# Mutating a minibinder against an SCP2 domain protein

The target is an SCP2 sterol-binding domain-containing protein from a Deltaproteobacteria bacterium: MVTTFQPTTASAAVEGLPQVFDPAAAAGVEAVILFDLSGREPGQWTVVLHDGTCRVMHGRTMEPTVTLVMDSDVWLAIARGEKSGRDAFMNGEYQVNGDLMFMMRFGKIFPVS

The starting design is a 68-residue minibinder: QRFDFEAFLRGNDGSPRDYEEGLAELRRRYRELEEEGNDEEREEVWREFLILRAEYRKNYRRYLKKNQ

Co-folded model of the target and the binder:
């Protein structure tokens, strides 16, 4: 019973978020998360948390409640558990726009390590 | 000397300078704790940082003008 989330690309890491999504941790959470990635794998993805579900769409498809602006390599390292998302944020390695308080719940909603 | 978040909040006059100083101190404290491996304290500093930055963003118009 080992959950291993080891994406090899930044796009797979975003698109795979439903695989690690914890609906109990997301209870009562309504969010539209924009992943705004730069670097080796630039692109945008919209992740919708609604009524205990998680859906991923390519591109900016809705008005985000929170936006994660980061280099795709940083995102991939976080998704693979090789870098702490908290440490990366506190060290200024990525930016969060919008609902900053949502970030307190992000790691519980998507436990990747 | 340890950064005392509650004492900082009591002395914070709501100016952009005070917020920026508090955020910088919390980042410095966080880096210190990384070297010591104090995960529980790092989590607390992280929560304090999010709270302070969210409060600063509530004063967005004044903050934006100050950060020209």
């Amino acid at each position: 019973m080992v959950t291993t989330f080891q994406p090899t690309t930044a796009s797979a890491a975003v698109e795979g978020l439903p695989q690690v999504f914890d609906p109990a941790a997301a209870a009562g959470v309504e969010a539209v998360i924009l992943f705004d990635l730069s670097g080796r794998e630039p692109g945008q993805w919209t992740v919708v948390l609604h009524d205990g579900t998680c859906r991923v769409m390519h591109g900016r498809t809705m008005e985000p409640t929170v936006t994660l602006v980061m280099d795709s390599d940083v995102w991939l390292a976080i998704a693979r558990g090789e870098k702490s998302g908290r440490d990366a944020f506190m060290n200024g390695e990525y930016q969060v726009n919008g609902d900053l308080m949502f970030m307190m719940r992000f790691g519980k909603i998507f436990p990747v390590s | 000397q340890r950064f005392d978040f509650e004492a900082f909040l009591r002395g914070n006059d709501g100016s952009p300078r005070d917020y920026e100083e508090g955020l910088a101190e919390l980042r410095r404290r966080y880096r210190e704790l990384e070297e010591e491996g104090n995960d529980e304290e790092r989590e607390e500093v992280w929560r304090e940082f999010l709270i302070l930055r969210a409060e600063y963003r509530k004063n967005y118009r004044r903050y934006l003008k100050k950060n020209q």

The target site is mostly helical. It combines nonpolar F89, M90, L100, M101, M103 and M104 with polar R86, D87, N91 and K108, and includes a strand at V96. The binder faces it with helix 2 (including positions 21–34) and helix 3 (including 39–63). Residues numbered above 68 always belong to the target.

All structures and outcomes here come from computational prediction, not from experiment. Each mutant is compared with the best so far, called the working design.

## D39->P/R47->H/F49->Y/A54->Y

Q: What do these four helix 3 mutations do?

A: The modelled interface is about as good as before, so none is kept. P39 gives up a salt bridge to target R86, while E43 gains one to K108, perhaps compensating. H47 still touches M104, Y49 retains F89 and M90, and Y54 stays against M101.

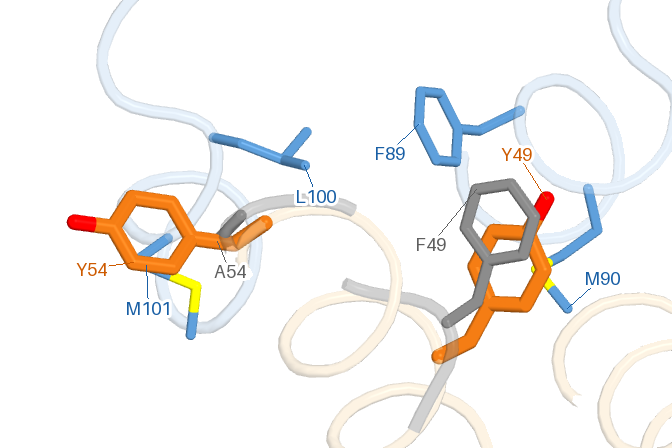
F49->Y/A54->Y near target F89, M90, L100 and M101, with old side chains gray, new ones orange and target residues blue. Only one of the repeated predictions is pictured each time, with dashes for its possible hydrogen bonds; the text follows the consensus of the predictions, so the two can differ.

## R47->Q/F49->L

Q: How does the binder fare with smaller side chains here?

A: It is predicted to bind worse. R47 normally rests on target M104, and F49 on F89 and M90. The mutant cannot be placed reliably, but leucine may cover that nonpolar surface less well than a ring.

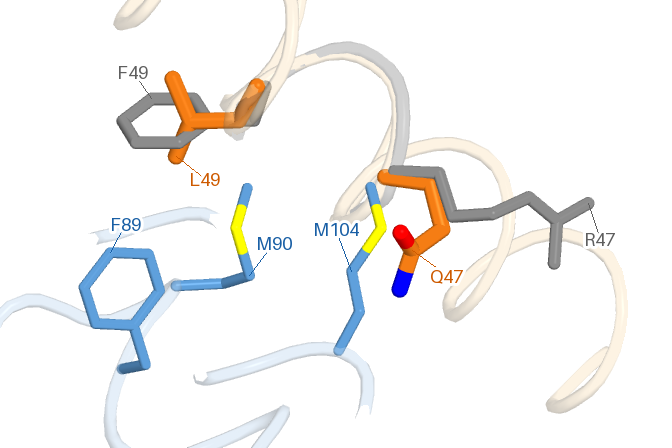
R47->Q/F49->L laid onto the earlier pose, near target F89, M90 and M104.

## E43->K/R47->Q/F49->I/R53->K

Q: What if two lysines, a glutamine and an isoleucine enter helix 3?

A: The modelled interface deteriorates sharply, leaving no trustworthy arrangement. E43 pairs with target R86, which a lysine would probably repel. The ring at 49 is gone again, and the side chains touching M104 and L100 also change, so the blame cannot be apportioned.

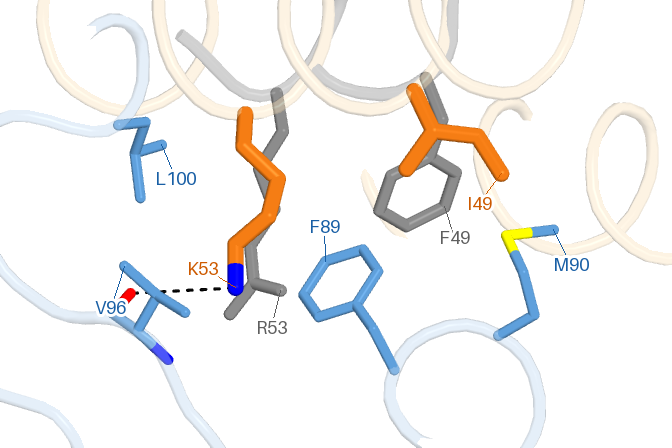
F49->I/R53->K near target F89, M90, V96 and L100.

## E34->T/E43->I

Q: What follows from replacing a glutamate in each helix?

A: This mutant underperforms badly in silico, and its placement is uncertain. Removing E34 from beside target D87 should ease repulsion, but I43 cannot form a salt bridge with R86. Both newcomers are also beta-branched, which helices tend to disfavor.

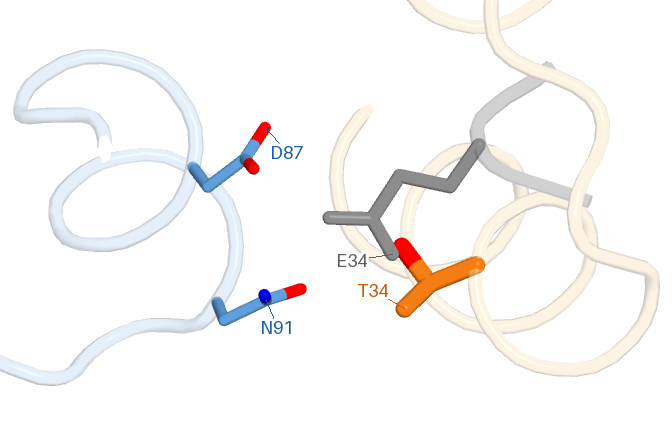
E34->T near target D87 and N91.

## E34->V/R57->Q

Q: How do valine at 34 and glutamine at 57 compare with the charged originals?

A: Predicted binding is worse, with no dependable model of the complex. Valine removes the like charge near target D87, but glutamine may be too short to reproduce R57's hydrogen bond to the V96 backbone.

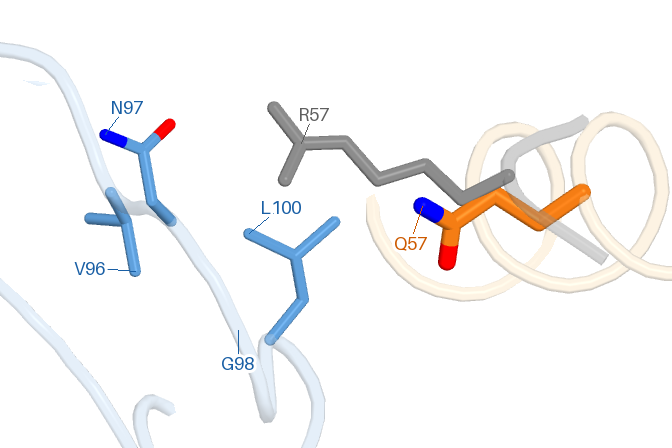
R57->Q laid onto the earlier pose, near target V96, N97, G98 and L100.

## Y30->Q/D39->Q/W46->D/L50->W

Q: What happens when two rings leave and another appears?

A: The mutant is predicted to bind far worse and finds no convincing position. Y30 lies against target R86, D87 and M90, and D39 pairs with R86. W46 spans R86, M90, M103 and M104, while L50 meets F89, M103 and M104. Aspartate is a poor chemical match for those methionines, and W50 may crowd them.

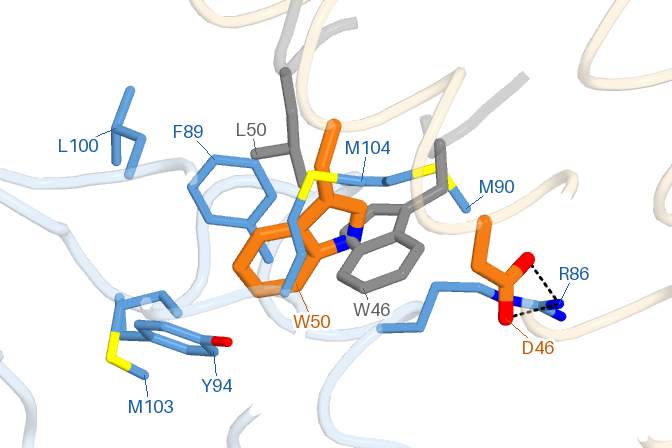
W46->D/L50->W near target R86, F89, M90, L100, M103 and M104.

## E34->D/L50->M

Q: Do these conservative mutations make a difference?

A: The mutant performs about equally in silico and is not adopted. The shorter D34 no longer sits steadily near target D87. Flexible, nonpolar M50 reproduces leucine's contacts with F89, M103 and M104.

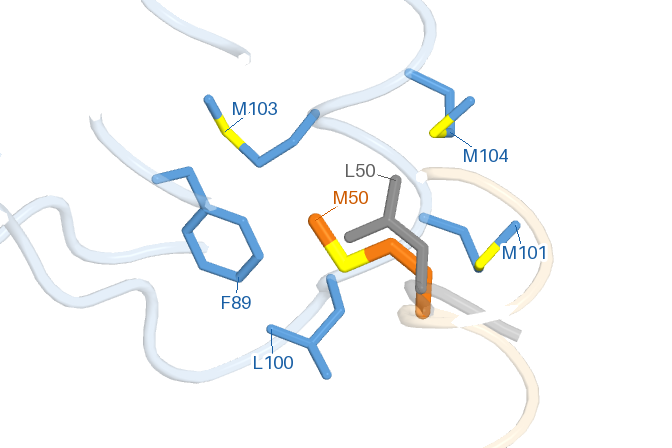
L50->M near target F89, L100, M101, M103 and M104.

## Y30->S/F49->L

Q: What comes of exchanging an aromatic residue in each helix?

A: The modelled interface deteriorates greatly, and the docking becomes unreliable. Both original rings touch target M90, and Y30 also hydrogen-bonds to R86 and D87. Smaller side chains plausibly leave M90 poorly covered.

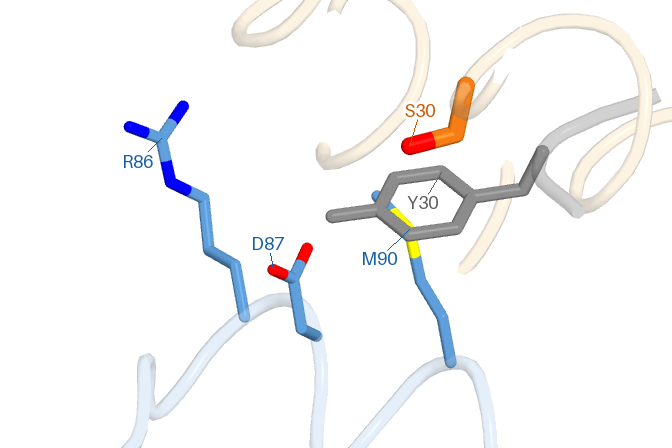
Y30->S near target R86, D87 and M90.

## E43->D/Y56->Q

Q: How does a shorter acid at 43 fare alongside glutamine at 56?

A: The modelled interface improves, making this the working design. D43 preserves the salt bridge to target R86, and position 56 has no lasting target contact before or after. The contacts do not explain the gain.

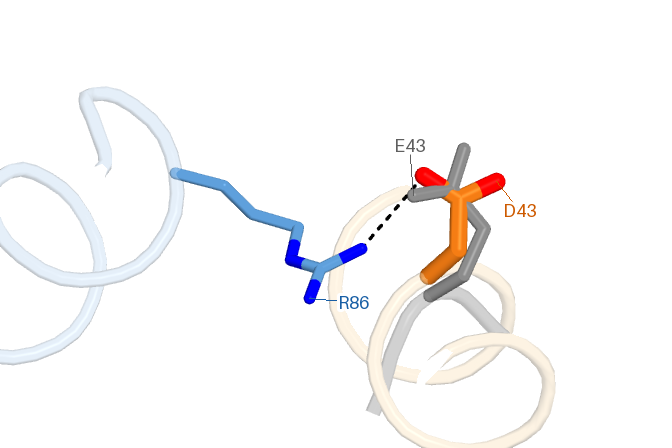
E43->D beside target R86.

## E41->D/R47->E

Q: What is the effect of these two mutations to acidic residues?

A: Predicted binding is much worse, and no reliable complex emerges. E41 has no stable target contact, so suspicion falls on position 47. There, a negative charge replaces arginine against nonpolar M104, on a helix already rich in acids.

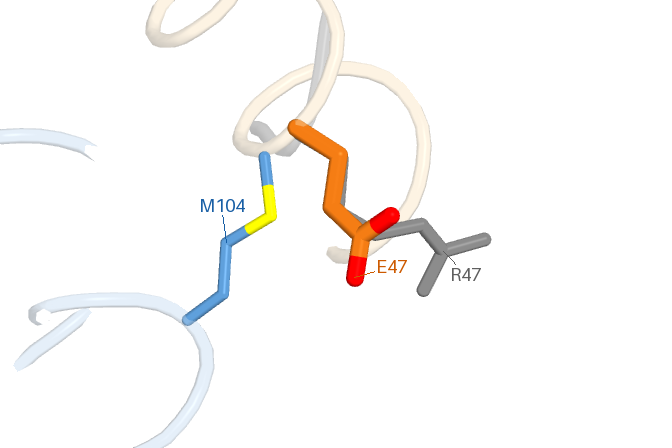
R47->E laid onto the earlier pose, near target M104.

## E21->D/R53->K/Y60->N

Q: What does lysine at 53 do in this company?

A: The mutant outperforms in silico and becomes the working design. K53 touches target L100 as arginine did, while positions 21 and 60 make no steady contact. Elsewhere, R27 gains packing against M90, and W46 reaches F89 and hydrogen-bonds to the M103 backbone. These gains may outweigh Y30 losing its hydrogen bonds and its contact with D87.

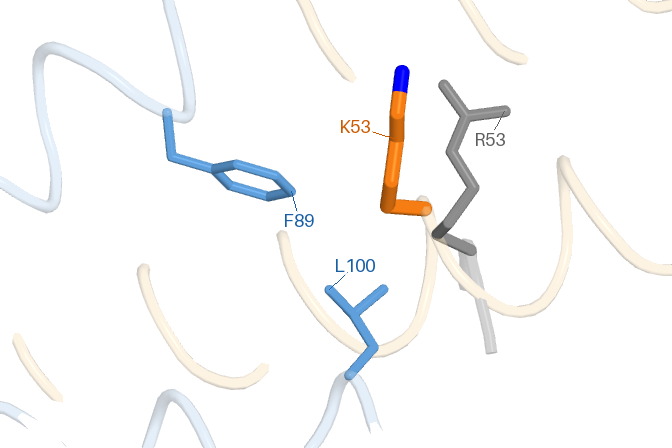
R53->K near target F89 and L100.

## R27->M/D43->Q/R47->Y/K53->V

Q: What if four charged residues become neutral?

A: The design is predicted to bind worse. M27, Y47 and V53 still touch target M90, M104 and L100 respectively, but M27 loses the hydrogen bond to M90's backbone. D43, by now paired with both R86 and K108, gives way to a glutamine that only hydrogen-bonds to R86. W46 also loses its hold on M104 and the M103 backbone. Weaker polar anchoring is a plausible cause.

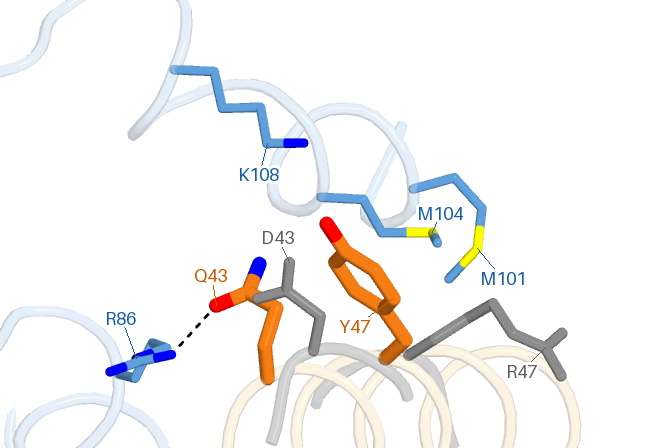
D43->Q/R47->Y near target R86, M101, M104 and K108.

## R27->K/E40->D/R42->M/Y63->R

Q: How does this set, spread over both helices, perform?

A: Predicted binding is better, and all four mutations join the working design. K27 stays against target M90 but hydrogen-bonds to N91 instead of the M90 backbone. M42, like the arginine before it, only grazes R86, but brings no positive charge. Positions 40 and 63 lack steady contacts, and R57 gains packing against L100. No single mutation can be credited.

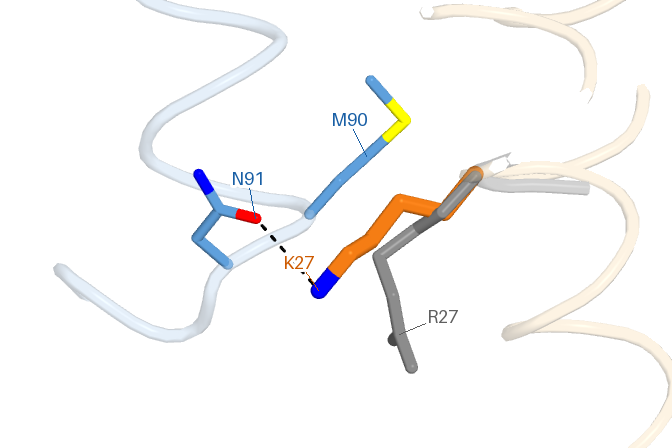
R27->K beside target M90 and N91.

## K27->Y/R47->Q/I51->Q

Q: What do a tyrosine and two glutamines change?

A: The modelled interface holds roughly level, so the working design stays. Y27 lies against target D87, M90 and N91, and W46 adds packing against M103, perhaps offsetting the hydrogen bonds to N91 lost by K27 and R31. Q47 and Q51 keep the contacts with M104 and M101. R47->Q is therefore tolerable here and may not explain the earlier losses.

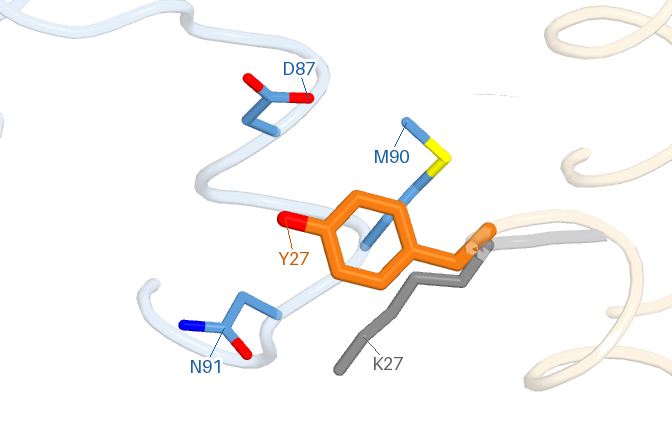
K27->Y near target D87, M90 and N91.

## L50->E/A54->L/R57->Q

Q: How does helix 3 respond to these three mutations?

A: The mutant underperforms by a wide margin in silico, with no credible placement. L50 sits among target L100, M101, M103 and M104, where burying a charge would probably be costly. L54 adds bulk where alanine just brushes L100, and Q57 puts the V96 hydrogen bond at risk.

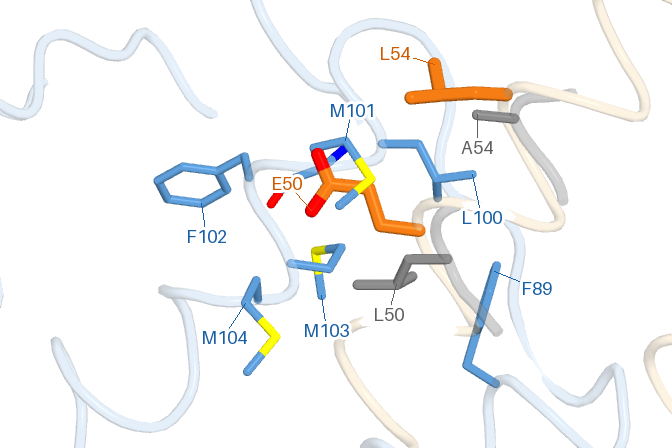
L50->E/A54->L laid onto the earlier pose, near target F89, L100, M101, M103 and M104.

## K27->R/E34->K/R57->E

Q: What happens when two charges reverse and arginine returns to 27?

A: The modelled interface deteriorates. K34 does form a salt bridge with target D87, Y30 recovers its hydrogen bonds, and R27 trades the N91 bond for one to M90's backbone. However, E57 keeps only the L100 contact, losing the V96 backbone bond. D43 lets go of K108 and M104, and W46 of the M103 backbone. Losses on helix 3 seem to outweigh gains on helix 2.

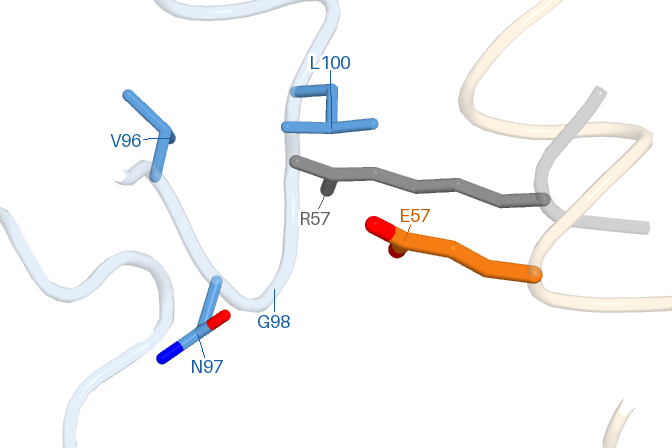
R57->E near target V96, N97, G98 and L100.

## K27->M/R31->Y/W46->D/A54->M

Q: What results from two methionines, a tyrosine and an aspartate?

A: The binder is predicted to bind far worse and cannot be positioned with confidence. The mutations remove both basic side chains that hydrogen-bond to target N91 and add bulk near L100. The likeliest culprit is D46, which cannot cover R86, F89, M90 and M104 as tryptophan does.

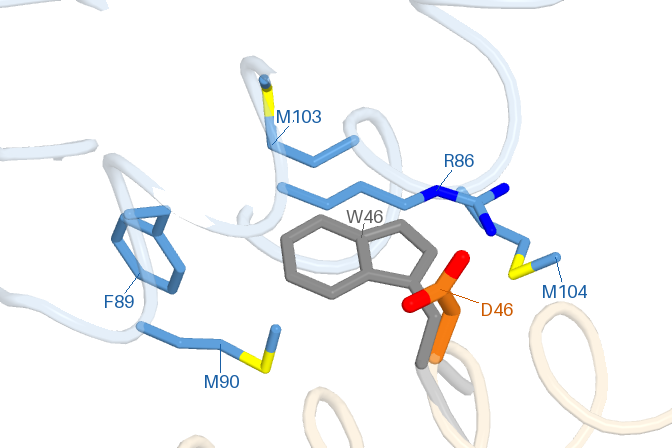
W46->D laid onto the earlier pose, near target R86, F89, M90, M103 and M104.

## The final design

The best design overall carries E21->D/R27->K/E40->D/R42->M/E43->D/R53->K/Y56->Q/Y60->N/Y63->R. It far outperforms the start in silico, with a confidently modelled interface.

Its sequence is: QRFDFEAFLRGNDGSPRDYEDGLAELKRRYRELEEEGNDDEMDEVWREFLILKAEQRKNNRRRLKKNQ

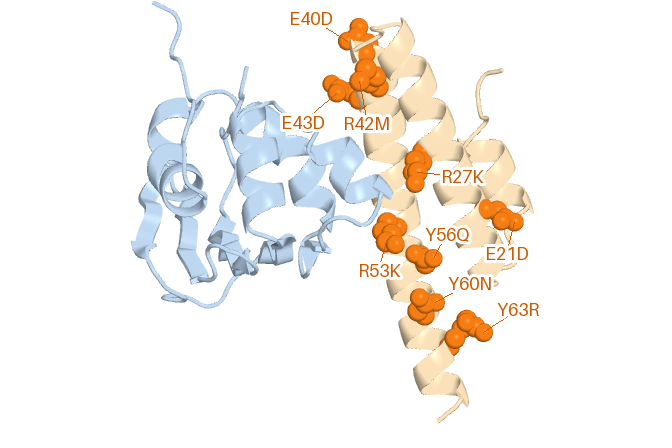
The final complex, with the target pale blue, the binder pale orange and side chains that differ from the start as orange spheres.

## What this target wants

The predictions favor a nonpolar center over the target's F89, M90 and L100–M104 surface: tryptophan at binder position 46, aromatic rings at 30 and 49, and leucine or methionine at 50. Around it, they favor an acid at 43 facing R86 and K108, arginine at 57 reaching the V96 backbone, and hydrogen-bond donors at 27 and 31 near N91, although tyrosine at 27 is tolerated. Lysine or arginine suits 53, against L100.

They disfavor acids at 46, 47, 50 and 57, loss of the negative charge at 43, and smaller side chains at 30 and 49. No mutant that removes the like charge at 34 comes out ahead. Because every mutant combines several mutations, these preferences remain inferences.